Scientist: The target is the ferric uptake regulation protein from Betaproteobacteria, possibly just one domain of it.

Target sequence: MEPLVAKPNLAGHLRACGVTPTQQRLIISEVLFDKRQHLSAEQILRKVAHRDASVSRATVYNTLNLFVDKKLIKALIINKSKVFYDTNVSNHHHVYNVDTGELVDVCADHVVISALPPLPSGIELEGADVVIRVRQAPVA

Starting minibinder: QRRYYTDPEEQWDVVFYVFMRHMSRGPARVSYAGLVRDIREAGVELSDEILDVIREMVEEAKELAAQ

Predicted starting complex, target first:
């Protein structure tokens, strides 16, 4: 299966979004852009450490924040203790299984947001992301 | 009352969540004392390893703010 961004193109991909492609940022990018995926910071750290154990946790955290800020990836905040990084930055939604912890993409066409509340004065809509929470059905 | 996280992976996720919240206000606003306070309040016991990572994150954030 081909990577989402092939290794020779990673530096160009970062530069196109205004990120200087340092060696550490390239290693993190290789992990992230291997495929469309949802990864926690800990999963990214483990995959990065396998490639280069000298990349610190602080570097990973700061790089992820930079990549979100530059729109290379999206942060999906599930709760105060669970954040996923999504390498699919297109408009779409998600299903989260609270029992398994799995996160699955849902095409925007499959969810209709029929209405939004009025926004306060001076506030513009940036977007709307739906997280549909599911669980394992009880065994009958 | 306050939940305490005992699973190390959850502890790191909380550390990073708090860091992300502080960074959203701008890297110049990120401080060691502020992160320590908020992470402890969120229910994470601050090991030497966690404190070292907080220091590194703050140092890097300050370098970013200076650019």

Colleague: The structures are computed, not measured, and every effect on binding is a call based on how a model judges the interface.

Scientist: The first round changes binder Asp13 to Asn. The aspartate sits in helix 1, close to the target's Glu42. What happens?

Colleague: Computed binding goes up, making this the running best. Asn13 rests against target Ser81 and hydrogen-bonds to its backbone. The neutral amide probably relieves repulsion between two acids while supplying a hydrogen-bond donor.

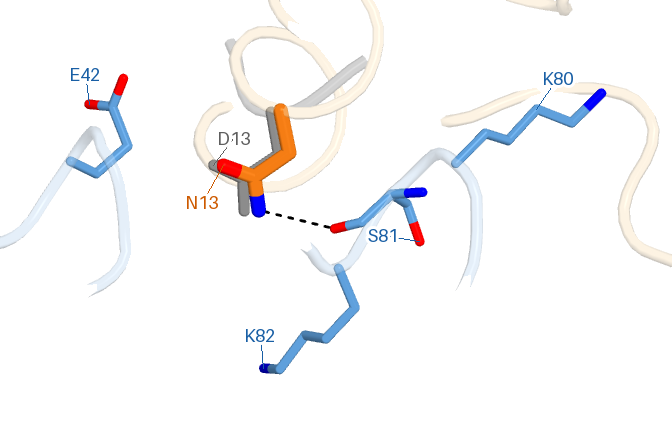
Asp13 to Asn near target Glu42, Lys80, Ser81 and Lys82, with the old side chain gray, the new one orange and target residues blue. In every panel, a dashed line is a polar contact in that particular model; some don't hold up in repeat predictions, and the text doesn't count them.

Scientist: Next come Trp12 to Val and Tyr17 to Trp. The tryptophan lies against target Glu42, Arg57 and Tyr61, the tyrosine against Ile77 and Lys80.

Colleague: The pair is predicted to be severely damaging, and no reliable bound arrangement emerges. Valine may leave a gap, or the larger ring at 17 may not fit.

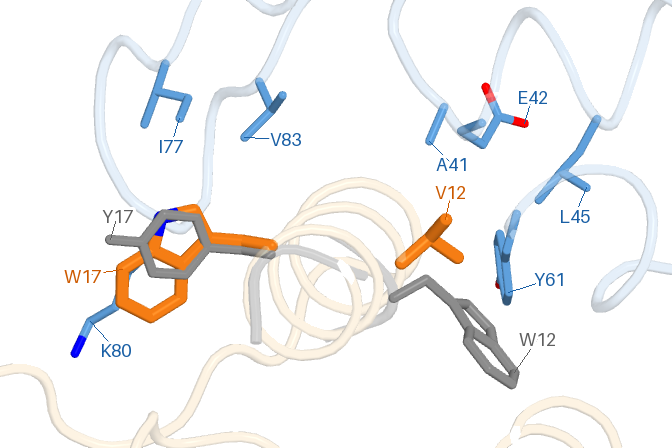
Trp12 to Val and Tyr17 to Trp, with target Glu42, Tyr61, Ile77 and Lys80.

Scientist: What about Glu60 to Ala, in helix 3? The glutamate hydrogen-bonds to target Asn62.

Colleague: That is predicted to be tolerated, though it isn't kept. Alanine only grazes Asn62, so the hydrogen bond seems dispensable.

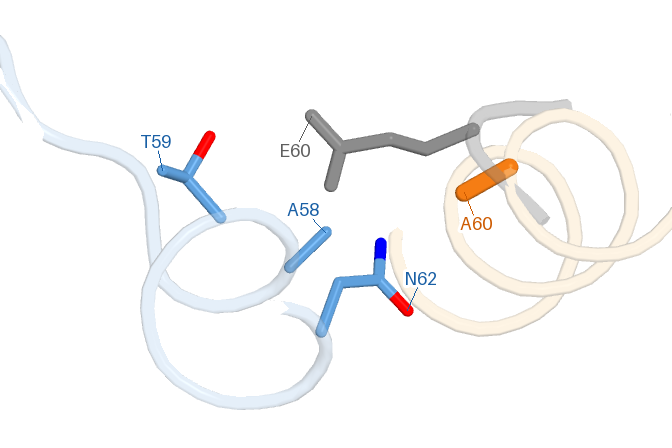
Glu60 to Ala beside target Ala58, Thr59 and Asn62.

Scientist: And Glu10 to Lys, reversing a charge that touches target Ser81?

Colleague: Computed binding holds steady, and Glu10 stays. Lysine touches the same serine, suggesting that charge matters little here.

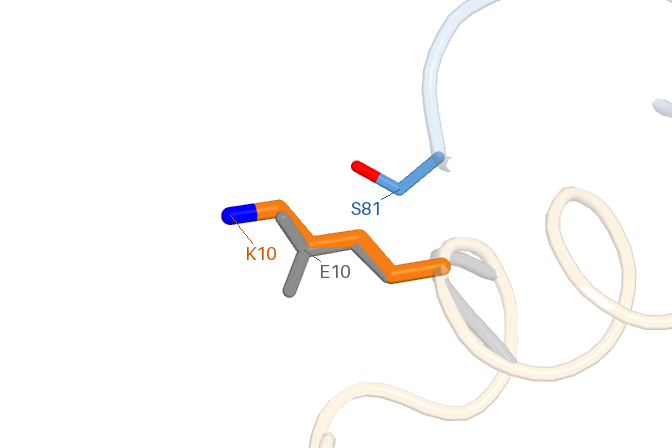
Glu10 to Lys beside target Ser81.

Scientist: Take Glu10 to His with Phe16 to Tyr. Glu10 meets target Ser81, while Phe16 contacts target Ala41, Tyr61, Leu64, Asn65 and Tyr85.

Colleague: This scores below the running best. Tyr16 hydrogen-bonds to target Asn65 and Tyr85 but loses Leu64. His10 hardly reaches Ser81, and binder Tyr5 and Val14 lose contacts with that target loop. Accommodating the hydroxyl may shift the helix, though histidine could also be responsible.

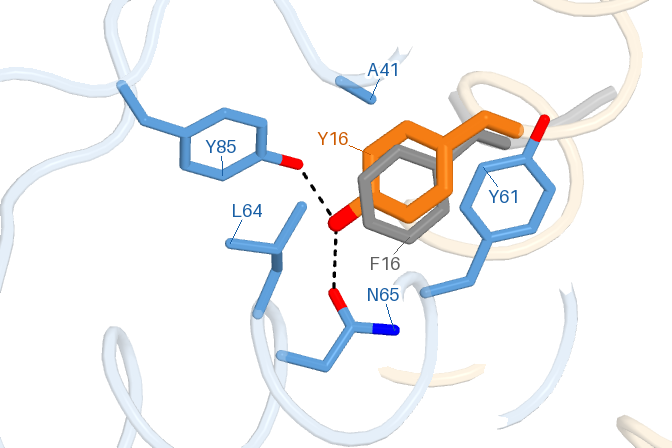
Phe16 to Tyr among target Ala41, Tyr61, Leu64, Asn65 and Tyr85.

Scientist: How do Trp12 to Tyr and Met20 to Leu fare? Trp12 spans target Glu42, Arg57 and Tyr61, and Met20 reaches the strand residues Ile77 and Val83.

Colleague: Computed binding goes down sharply. Tyr12 no longer touches target Tyr61, and Leu20 leaves the strands for Asn65. Tryptophan's breadth and methionine's reach may both matter, but their effects can't be separated.

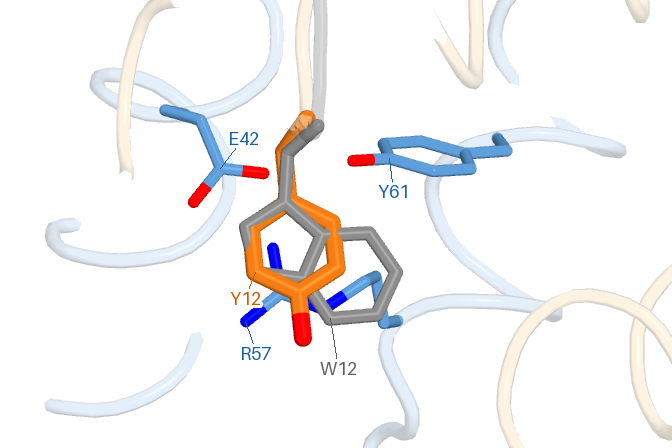
Trp12 to Tyr with target Glu42, Arg57 and Tyr61.

Scientist: In helix 3, consider Val53 to Phe and Leu64 to Glu. The valine contacts target Arg57 and Tyr61, and the leucine just brushes Arg25.

Colleague: The combination is computed to be unfavorable. Phe53 adds target Ala58 and binder Glu49 gains a salt bridge to Arg57, but Glu64 finds no lasting partner. Binder Phe16 and Phe19 lose contacts, so the bulky ring may displace helix 1.

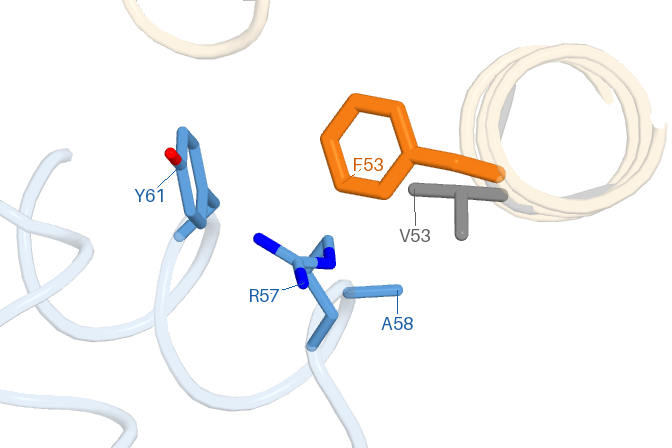
Val53 to Phe against target Arg57, Ala58 and Tyr61.

Scientist: Now Val14 to Ile and Phe19 to Asn. Val14 touches target Lys80 and Ser81, while Phe19 covers Tyr61, Asn62 and Asn65.

Colleague: The variant scores below the running best. Ile14 keeps the same partners, whereas Asn19 offers only a hydrogen bond to target Asn62. Losing the ring's broad coverage is the likelier cause, though it isn't isolated.

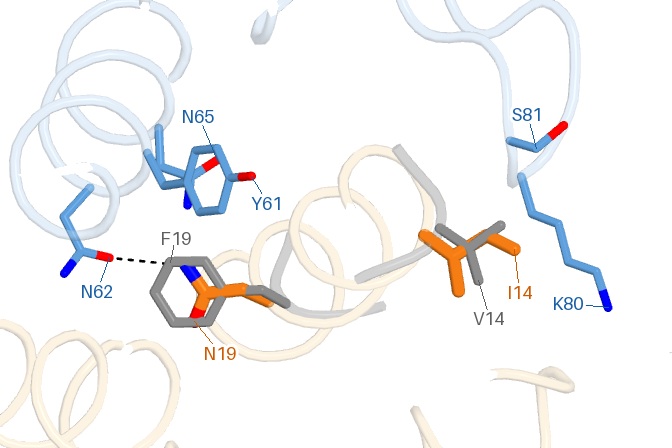
Phe19 to Asn and Val14 to Ile, with target Tyr61, Asn62, Asn65, Lys80 and Ser81.

Scientist: What does Met57 to Ile do? That helix 3 methionine rests on target Ala58 and Tyr61.

Colleague: It is predicted to be advantageous and joins the running best. Ile57 keeps both contacts. Backbone hydrogen bonds appear between it and target Asn62, and between binder Trp12 and target Tyr61, while binder Glu60 loses its bond to Asn62. A shorter, stiffer side chain may seat the helices more snugly.

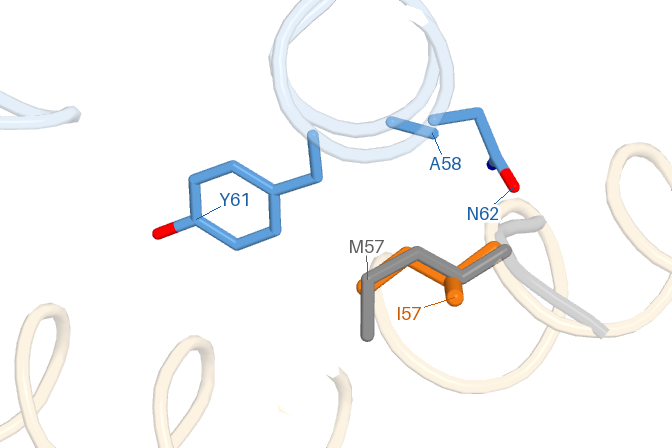
Met57 to Ile beside target Ala58, Tyr61 and Asn62.

Scientist: Then Phe16 to Ala with Met23 to Thr. Phe16 reaches target Ala41, Tyr61, Leu64, Asn65 and Tyr85, and Met23 leans on Asn65.

Colleague: Computed binding goes up, and both edits carry forward. Ala16 retains only target Tyr61, while Thr23 stays against Asn65 and hydrogen-bonds to it. That polar match may help, or removing the ring may ease crowding. Neither edit can take the credit alone.

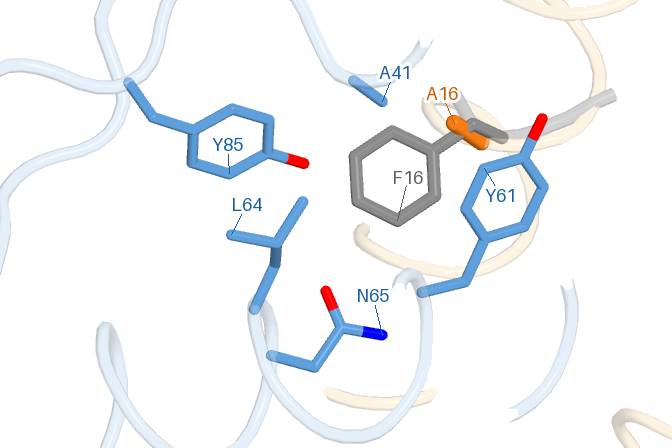
Phe16 to Ala facing target Ala41, Tyr61, Leu64, Asn65 and Tyr85.

Scientist: Suppose Glu10 to Lys accompanies Tyr17 to Glu. Glu10 touches target Ser81, and Tyr17 now lies across Ile77, Lys80 and Val83.

Colleague: That is computed to be unfavorable. Lys10 only skims Ser81, and Glu17 keeps just Val83, forming no salt bridge with Lys80. Since the lysine was tolerated earlier, the likely problem is putting an acid in place of a ring on this largely nonpolar patch.

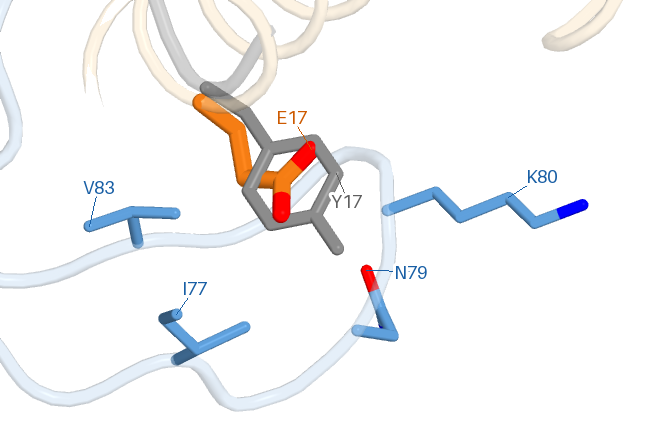
Tyr17 to Glu near target Ile77, Asn79, Lys80 and Val83.

Scientist: And Ala16 to Leu, where alanine touches only target Tyr61?

Colleague: It scores level with the running best, so alanine remains. Leucine adds target Tyr85, but other contacts disappear, including binder Glu9's salt bridge to target Arg46. The gains and losses may cancel.

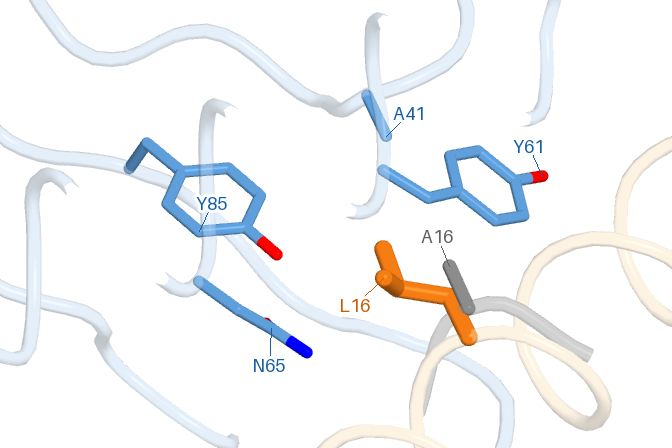
Ala16 to Leu with target Ala41, Tyr61, Asn65 and Tyr85.

Scientist: How about Val53 to Glu? The valine sits against target Arg57.

Colleague: Computed binding is essentially unchanged, and Val53 stays. Glu53 keeps the contact and forms a salt bridge with the arginine, perhaps only repaying the cost of shedding water from both charges.

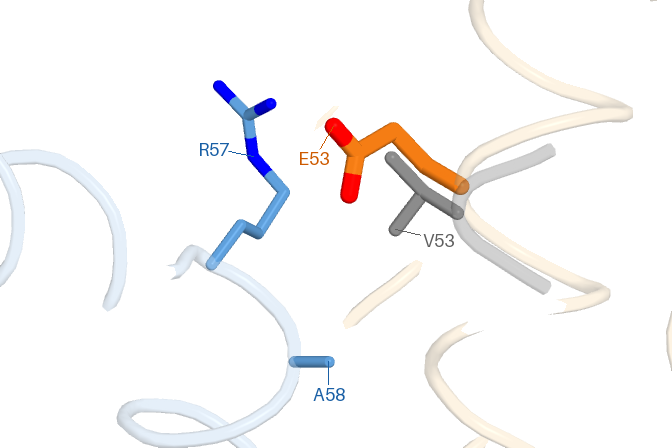
Val53 to Glu beside target Arg57 and Ala58.

Scientist: Take Glu60 to Thr. The glutamate now hydrogen-bonds to target Thr59 and touches Asn62.

Colleague: The edit is predicted to be tolerated but isn't adopted. Threonine keeps only Asn62. As with alanine, losing a hydrogen bond here seems to cost little.

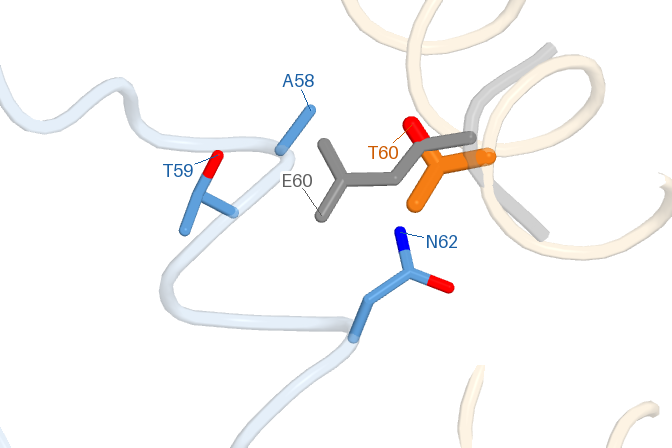
Glu60 to Thr near target Ala58, Thr59 and Asn62.

Scientist: What of Asn13 to Glu with Phe19 to Gln? Asn13 touches target Glu42 and bonds to Ser81's backbone, and Phe19 covers Tyr61, Asn62 and Asn65.

Colleague: This scores far below the running best, with no dependable placement on the target. Restoring an acid beside Glu42 probably revives repulsion, and losing the ring may compound it.

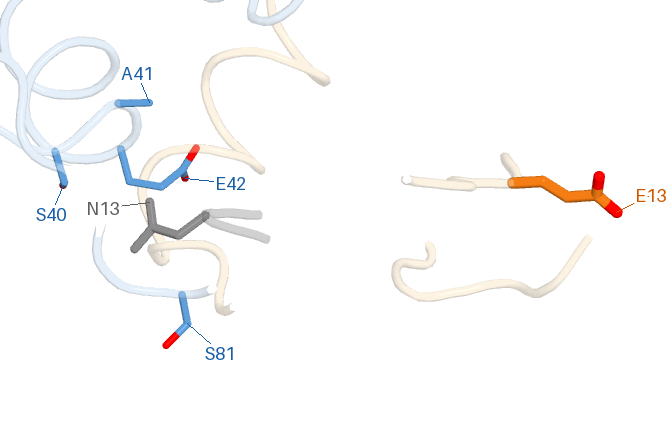
Asn13 to Glu, overlaid on the earlier design's pose, with target Ser40, Ala41, Glu42 and Ser81.

Scientist: And Ala16 to Pro with Leu64 to Ala? Ala16 meets target Tyr61, and binder Leu64 now touches target Asn62.

Colleague: The pair is predicted to be damaging. Pro16 adds target Ala41, but Ala64 has no stable contact, and binder Trp12 loses its backbone hydrogen bond with Tyr61. Proline may distort helix 1, though the missing leucine could contribute.

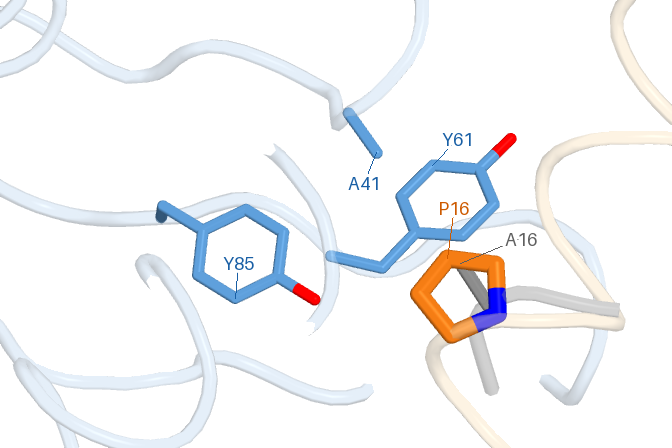
Ala16 to Pro near target Ala41, Tyr61 and Tyr85.

Scientist: Which design comes out best overall?

Colleague: The one combining Asp13 to Asn, Met57 to Ile, Phe16 to Ala and Met23 to Thr. It scores far above the start, with a confidently predicted interface.

Final sequence: QRRYYTDPEEQWNVVAYVFMRHTSRGPARVSYAGLVRDIREAGVELSDEILDVIREIVEEAKELAAQ

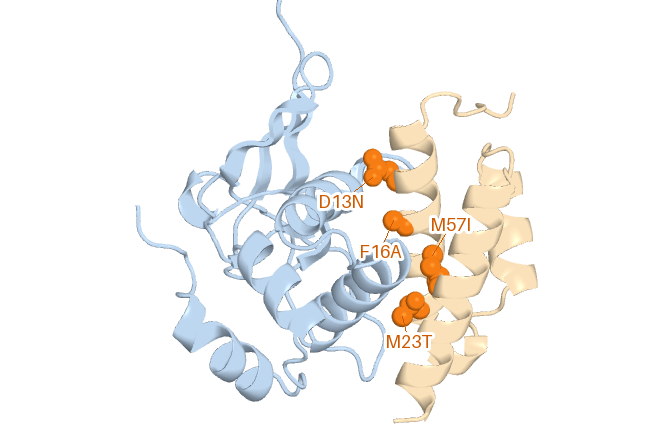
The whole final complex, with the target pale blue, the binder pale orange and side chains that differ from the start as orange spheres.

Scientist: So what does this target want from a binder?

Colleague: The predictions most clearly favor a neutral amide at binder position 13, between target Glu42 and Ser81, and a compact, branched hydrophobe at 57, against target Ala58 and Tyr61.

On evidence from paired edits, they also favor binder Trp12 against target Glu42 and Arg57, Phe19 over target Tyr61, Asn62 and Asn65, and Tyr17 and Met20 on target Ile77 and Val83. A small polar residue at binder position 23 appears to suit target Asn65. Position 16 accepts alanine or leucine, while 10, 53 and 60 allow some substitution.

The predictions argue against acids at binder positions 13 and 17, smaller or polar replacements for the rings at 12 and 19, and possibly tyrosine or proline at 16 and a bulky ring at 53. An extra salt bridge or hydrogen bond doesn't necessarily raise computed binding.